Side-chain requirements of a minibinder against an alkylmercury lyase

The surface that the binder covers on this alkylmercury lyase from Promicromonosporaceae is made almost entirely of loops. Glycines and alanines leave much of the backbone accessible, and among them lie valines, a leucine and several arginines, with an aspartate contributed by a helix.

The target sequence was: MKVELLVVDACPNEAPARDVLRRVLDRVGVNVPIATVVIADDDQAQRYGFHGSPSFHVDGQDVFPVPGARPGVACRVYPTSAGLRGVPDDEALAAAVAARAAR

The series began from this 92-residue minibinder: SLQQKKVKKFIEKLLKRMGKDEGLSVVVERDDPKDPDLFTMEAKSKNELSFEDLERVIREFHTQNYTAQDLTIKKNKDGTMTNTFLLQRHPN

Folding the sequences together gives this model.
Amino acid sequence: MKVELLVVDACPNEAPARDVLRRVLDRVGVNVPIATVVIADDDQAQRYGFHGSPSFHVDGQDVFPVPGARPGVACRVYPTSAGLRGVPDDEALAAAVAARAAR
Amino acid sequence: SLQQKKVKKFIEKLLKRMGKDEGLSVVVERDDPKDPDLFTMEAKSKNELSFEDLERVIREFHTQNYTAQDLTIKKNKDGTMTNTFLLQRHPN
């Protein structure tokens, strides 16, 4: 199982996103390192299927699929219990990761 | 298409009412050619939209029978901002 955190350079949400992801992985019992991938341009975004910073991939697939959006360098917006934010809630990310871990 | 024109006109009027239409350019595309009710909307302007502004846009589209999701915020090299939304129409 491969877990990736995808960000743009100097993303202010990188550290909070890593914290959420680490907590979620611990909670769901996935004891793997988080690989950080820095996306530098739209060509890389397209190759990785990157839909804005931060994104969360399990086995190369975004855990929050956006079938209508084009990949690109941008800030990603997450709906949360407290409104729109730059990172997802722990609960939303945990559900999304658990769905991928179940195969 | 007629729905694309209606969406474009709606968001242009809405952003104008919000005072967020400086240099506004809107592109609406059908997201999946097999789904006539799924659209991507890109709104580009000199104005920055707060999360509160984005939440209002989503609520206003709900009144038009669209489920709206704000996907990304991008600051362009020319200083403009692009907000990308995914819209799903629910015809009655």

All structures and outcomes reported here were computed rather than measured, and remain plausible but untested predictions.

In the starting complex, the binder's fourth strand and the loop before it paired with the backbone of target C75 and V77. Its second helix lay against target V77, L84 and R85, while its first strand and the following loop reached target R70 and G68. Each variant was made from, and compared with, the best design up to that point, called the current lead.

The replacement T72E, in the fourth strand, was strongly disfavored by the calculation. Binder T72 had rested against target A74, whereas the glutamate variant could not be placed reliably on the target. A longer, charged side chain may be hard to accommodate where the backbones run so close together. The starting design remained the lead.

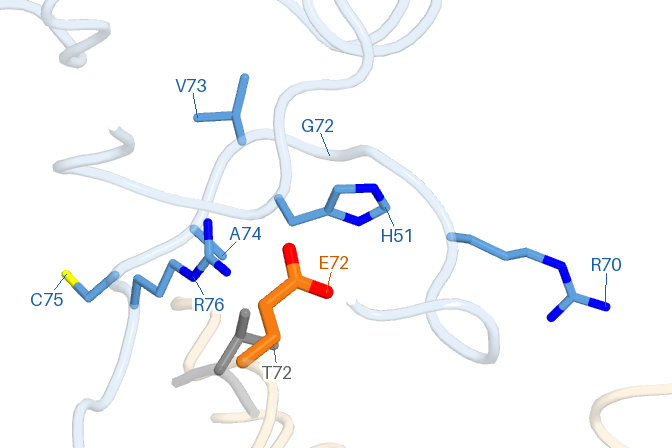
T72E is overlaid on the earlier pose near target A74, C75 and R76, with the old side chain in gray, the new one in orange and target residues in blue. In every panel, a dashed line is a polar contact in that particular model; the text follows the consensus of the predictions, so the two can differ.

T40I, in the second strand, was predicted to stabilize the complex. The threonine had only grazed target G68, while isoleucine packed against both G68 and A69. Exchanging a hydroxyl for a larger hydrocarbon group probably gave better cover to these small loop residues. This variant became the current lead.

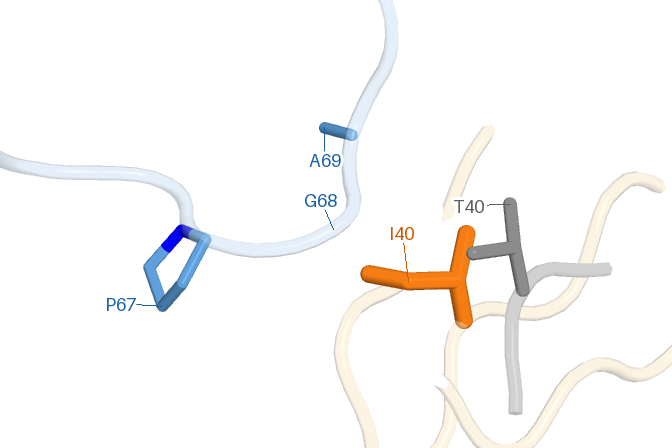
T40I is shown beside target P67, G68 and A69.

Combining L54Q in the second helix with I73T in the fourth strand made binding far less likely, by the model. Binder L54 had contacted target L84, and binder I73 had lain against target V77 while pairing with the backbone of C75. No dependable pose emerged for the variant, and it was dropped. Both replacements brought polar groups to nonpolar contacts, a plausible cost that could not be apportioned between them.

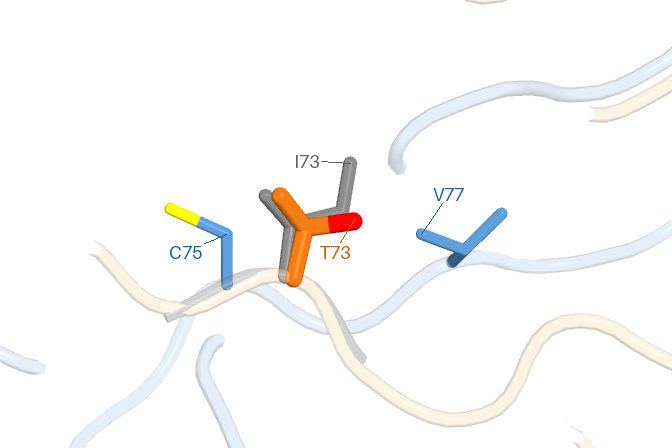
I73T is superimposed on the earlier pose with target C75 and V77.

F51Q in the second helix, together with T72Y in the fourth strand, was predicted to destabilize the complex greatly. In the lead, binder F51 covered target V77 and L84, and binder T72 met target A74 and C75; the variant's binding arrangement was uncertain. Loss of the helix's aromatic ring, crowding at the strand, or both could have been responsible. Neither replacement was kept.

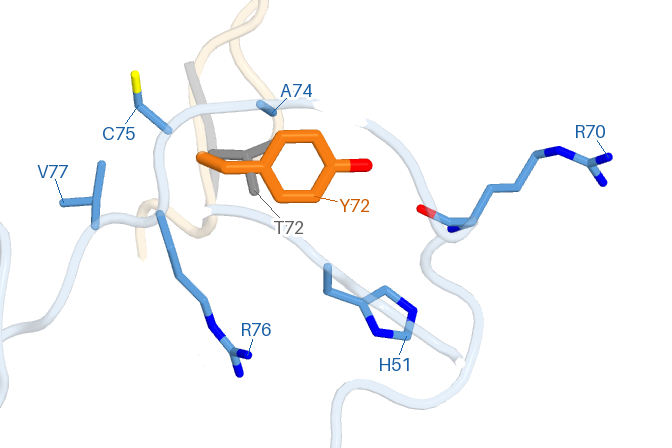
T72Y is laid onto the earlier pose near target H51, A74, C75 and R76.

The calculation disfavored I73A, in the fourth strand. Alanine preserved the backbone hydrogen bond to target C75 but no longer reached target V77. The isoleucine side chain therefore appeared to add hydrophobic packing that backbone pairing alone could not supply, and it was retained.

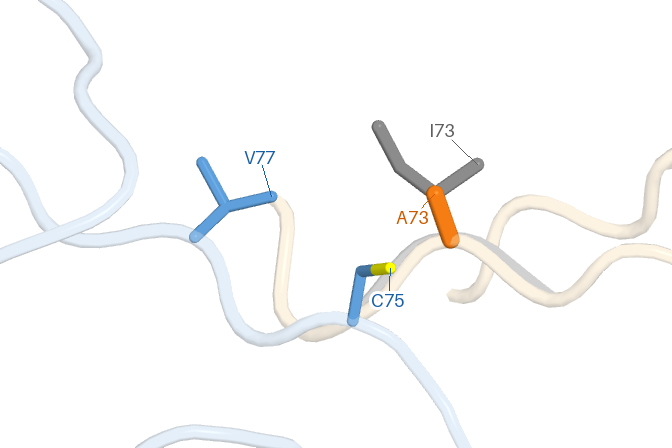
I73A is shown with target C75 and V77.

With D31Q, in the loop after the first strand, the design was about as likely to bind as before, by the model. The aspartate had touched target G68; glutamine did so too, and also packed against target P67 and hydrogen-bonded to its backbone. Binder I40, however, lost its contact with target G68, which may have offset the gain. The lead did not change.

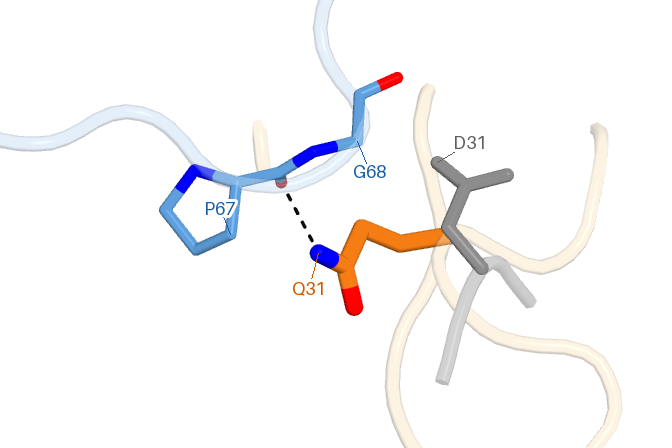
D31Q appears beside target P67 and G68.

I40H, in the second strand, was strongly favored by the calculation. Where isoleucine had covered target G68 and A69, histidine lay against target R70 and formed a hydrogen bond with it. Elsewhere, binder D31 gained a salt bridge to target R70, binder D70 a hydrogen bond to target H51, and binder L71 packing against target V77, although the salt bridge from binder K74 to target D42 was lost. A neutral imidazole can both stack on arginine and accept its hydrogen bonds, but the wider adjustment of the interface may have shared in the benefit. The variant became the current lead.

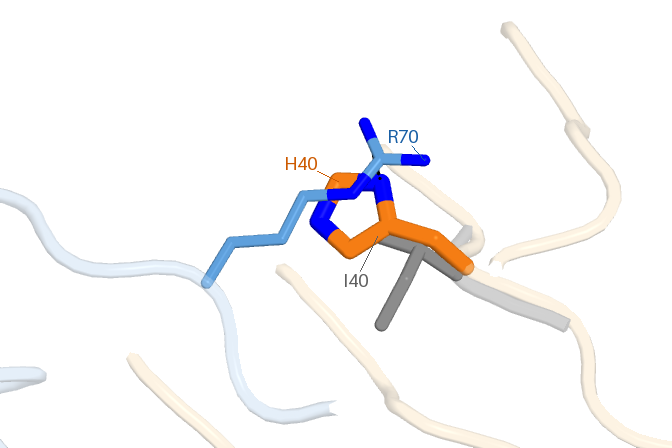
I40H is shown at target R70, with the old binder laid onto the new pose.

By the model, F51D in the second helix left the design much less likely to bind. The phenylalanine had spanned target V77, L84 and R85, and with aspartate no trustworthy placement was found. A small carboxylate presumably could not stand in for a broad nonpolar ring, even with an arginine nearby. Binder F51 stayed.

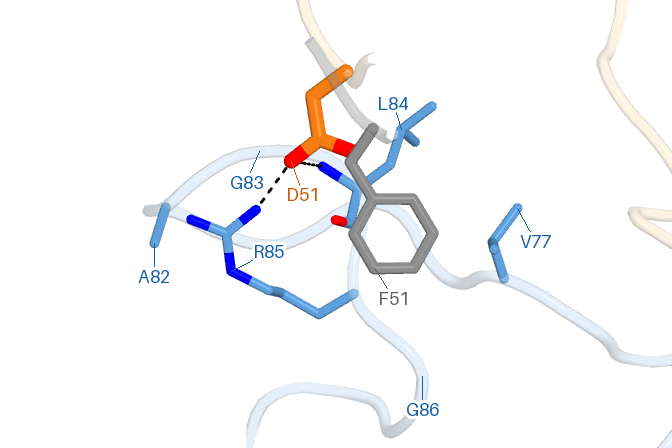
F51D is shown with target V77, L84 and R85.

L54M, in the same helix, had essentially no effect on the predicted stability of the complex. In this lead the leucine only brushed target L84, and methionine instead reached target V77. The position seemed to tolerate either hydrophobic side chain, and leucine was kept.

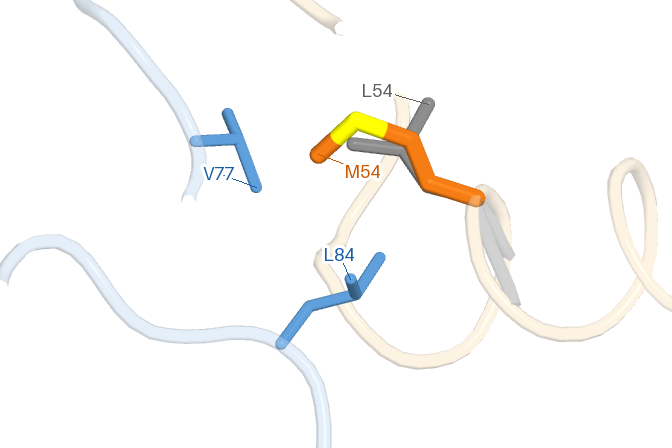
L54M is drawn with target V77 and L84.

The pairing of E55V in the second helix with T72F in the fourth strand was heavily disfavored by the calculation. Binder E55 had packed against target L84 and hydrogen-bonded to its backbone, while binder T72 sat against target A74. The variant had no well-defined position on the target and was set aside. Valine cannot make that side-chain hydrogen bond, and phenylalanine may crowd the strand, but their effects were not separated.

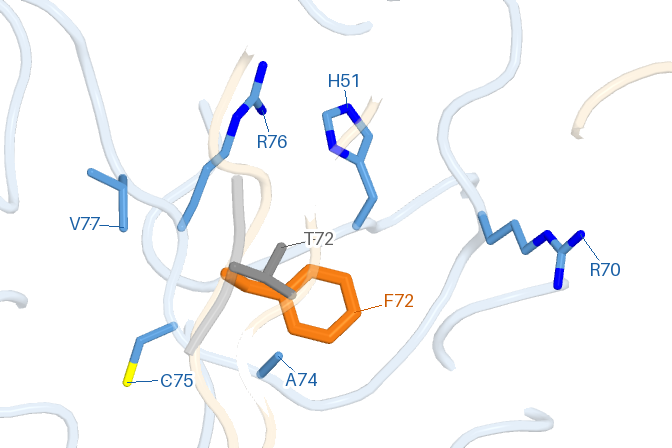
T72F is overlaid on the earlier pose near target H51, A74, C75 and R76.

The loop replacements D31A and D70G were together predicted to stabilize the complex. Binder A31 kept the contact with target G68 but gave up the salt bridge to target R70. Binder G70 lost the hydrogen bond to target H51 and merely skimmed V66, while binder L86 gained packing against target A69. These contacts did not readily explain the gain. Removing carboxylates that are costly to strip of water, or freeing the loop backbone, may have helped, but neither replacement could be credited alone. Both passed into the current lead.

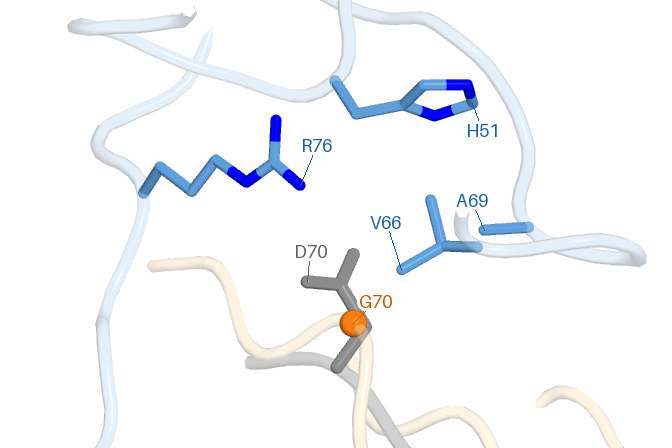
D70G is shown among target H51, V66, A69 and R76.

E55K, in the second helix, made the design far less likely to bind, by the model. Lysine lost the glutamate's hydrogen bond to the backbone of target L84 and scarcely reached that residue. Among other shifts, binder F51 left target V77 and binder H40 left target R70, although binder A31 gained a backbone hydrogen bond to target G68. The target backbone at L84 probably called for an acceptor, which the lysine side chain lacks. Glutamate was retained.

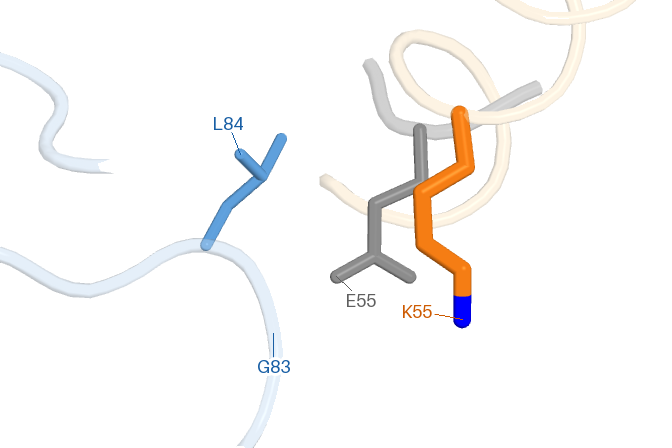
E55K is shown next to target G83 and L84.

H40I, which returned isoleucine to the second strand, was disfavored by the calculation. Packing moved from target R70 back to G68 and A69. Binder E29 also lost its salt bridge to target R70, and binder F51 its contact with target V77, despite gains such as binder T72 meeting target R76. The preference for histidine thus held without the aspartates at binder positions 31 and 70, perhaps because it helped to engage the arginine. Binder H40 remained.

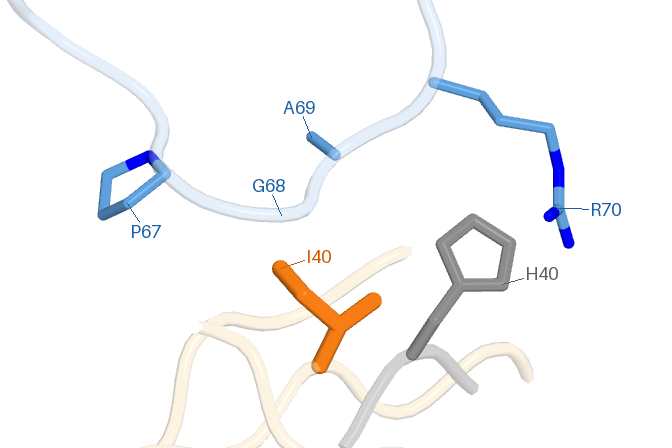
H40I appears with target P67, G68, A69 and R70.

A variant carrying L38K in the second strand and L86Q in the fifth was predicted to destabilize the complex. Binder L38 had been in marginal contact with target P67 and G68, and lysine grazed only P67. Binder L86 had covered target G68 and A69, whereas glutamine met V66 and A69. Poorer nonpolar cover of this loop was a possible cause, though either replacement might have borne the cost. Neither was carried forward.

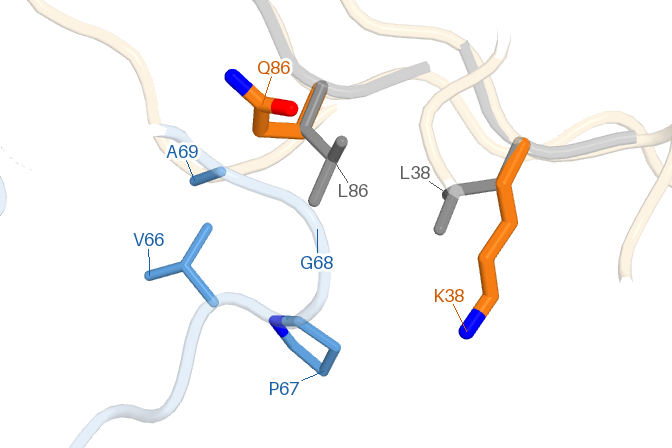
L86Q and L38K are shown along target V66, P67, G68 and A69.

The calculation strongly disfavored T72L, in the fourth strand. Leucine packed against target A74 as threonine had, so the local contact gave no explanation. Farther away, binder H40 shifted from target R70 to G68, binder A31 and L71 lost their packing on target G68 and V77 respectively, and binder E42 gained a salt bridge to target R70. The compact, beta-branched threonine may have supported the strand and its seating better than a larger residue could, and it was kept.

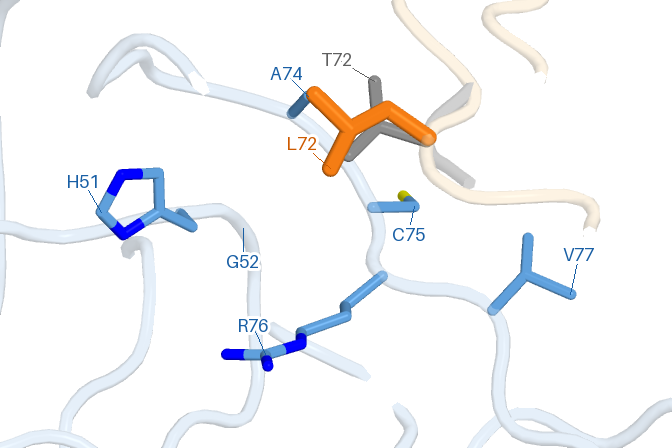
T72L is drawn near target H51, A74, C75 and R76.

A large destabilization was predicted for K74E, in the same strand. In the current lead, binder K74 again formed a salt bridge with target D42 and also lay against target A74. Glutamate preserved only the packing. Since the other contacts held, the likeliest cause was the exchange of an attraction for a repulsion between carboxylates. Lysine stayed in the lead.

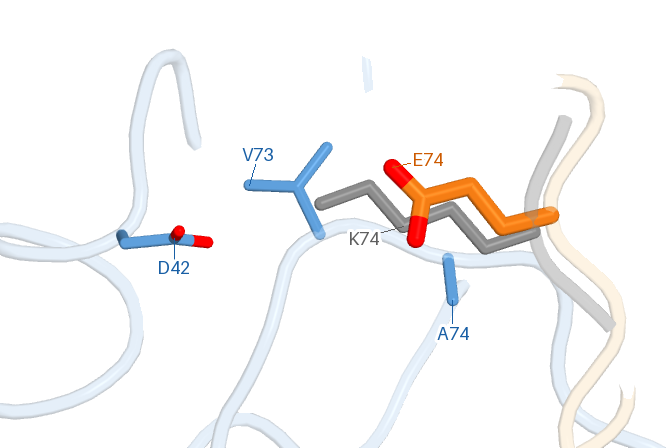
K74E is shown with target D42, V73 and A74.

F51Y, in the second helix, was neither favored nor disfavored by the calculation. Tyrosine covered target V77, L84 and R85 just as phenylalanine did, suggesting that the ring supplied the useful contact and the hydroxyl added little. The lead kept phenylalanine.

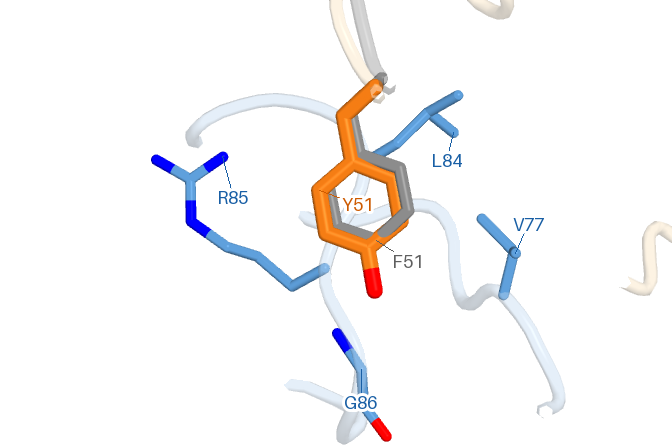
F51Y appears beside target V77, L84, R85 and G86.

With E55Y, one turn along the helix, binding was less likely, by the model. The hydrogen bond to the backbone of target L84 disappeared, and tyrosine made only glancing contact there, while binder L86 gained packing against target V66. The ring apparently could not position an acceptor as glutamate had, and the variant was not adopted.

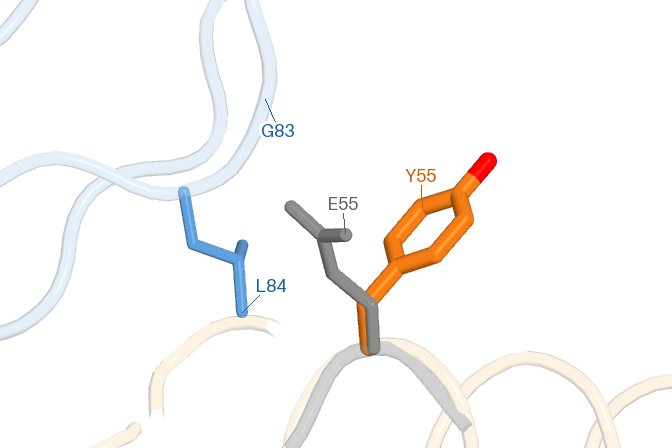
E55Y is shown near target G83 and L84.

E55R, at the same helical position, was predicted to destabilize the complex severely. Arginine still packed against target L84 but made no hydrogen bond to its backbone. Packing alone therefore seemed insufficient, and a positive charge may have been a further liability on this arginine-bearing surface. The lead was unchanged.

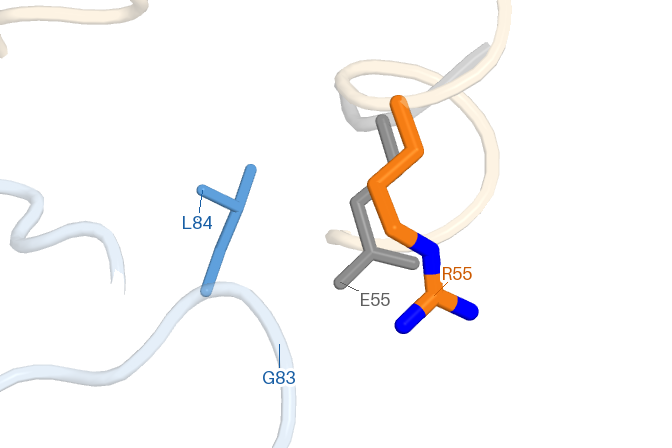
E55R is drawn alongside target G83 and L84.

The best design of the series differed from the start by D31A, T40H and D70G. It was far more likely to bind than the starting design, by the model, and its interface was predicted with confidence.

Its sequence was: SLQQKKVKKFIEKLLKRMGKDEGLSVVVERADPKDPDLFHMEAKSKNELSFEDLERVIREFHTQNYTAQGLTIKKNKDGTMTNTFLLQRHPN

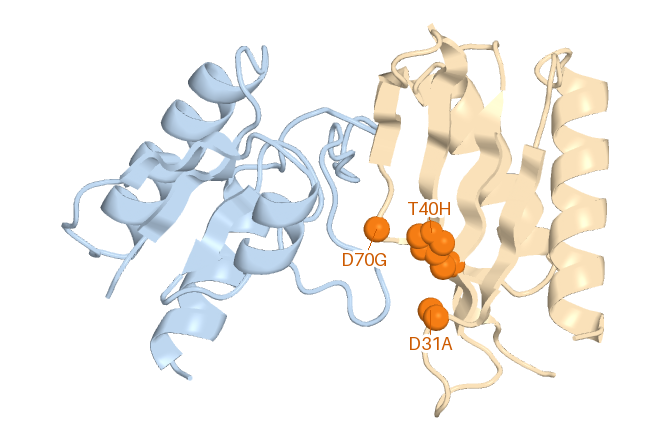
The whole final complex is shown with the target in pale blue, the binder in pale orange and the side chains that differ from the start as orange spheres.

Taken together, the predictions favored a binder that paired its backbone with target C75 and V77, through binder I73 and L71, and supported that pairing with suitable side chains. These were isoleucine at binder position 73 to cover target V77, a compact threonine at 72 against target A74, and lysine at 74 opposite target D42. On the helix, they favored phenylalanine or tyrosine at binder position 51 over target V77, L84 and R85, and glutamate at 55 to hydrogen-bond to the backbone of target L84, with leucine or methionine equally acceptable at 54. Around target G68 to R70, the preferred design placed binder H40 and E29 against the arginine and binder L86 over the small residues. Alanine at binder position 31 and glycine at 70 were favored as a pair.

The changes to avoid, according to the calculation, were aspartate at binder position 51, lysine, arginine or to a lesser degree tyrosine at 55, a larger residue at 72, truncation at 73 and charge reversal at 74. Paired replacements that put polar residues in place of the binder's interface leucines were also disfavored, although their individual costs remained unresolved.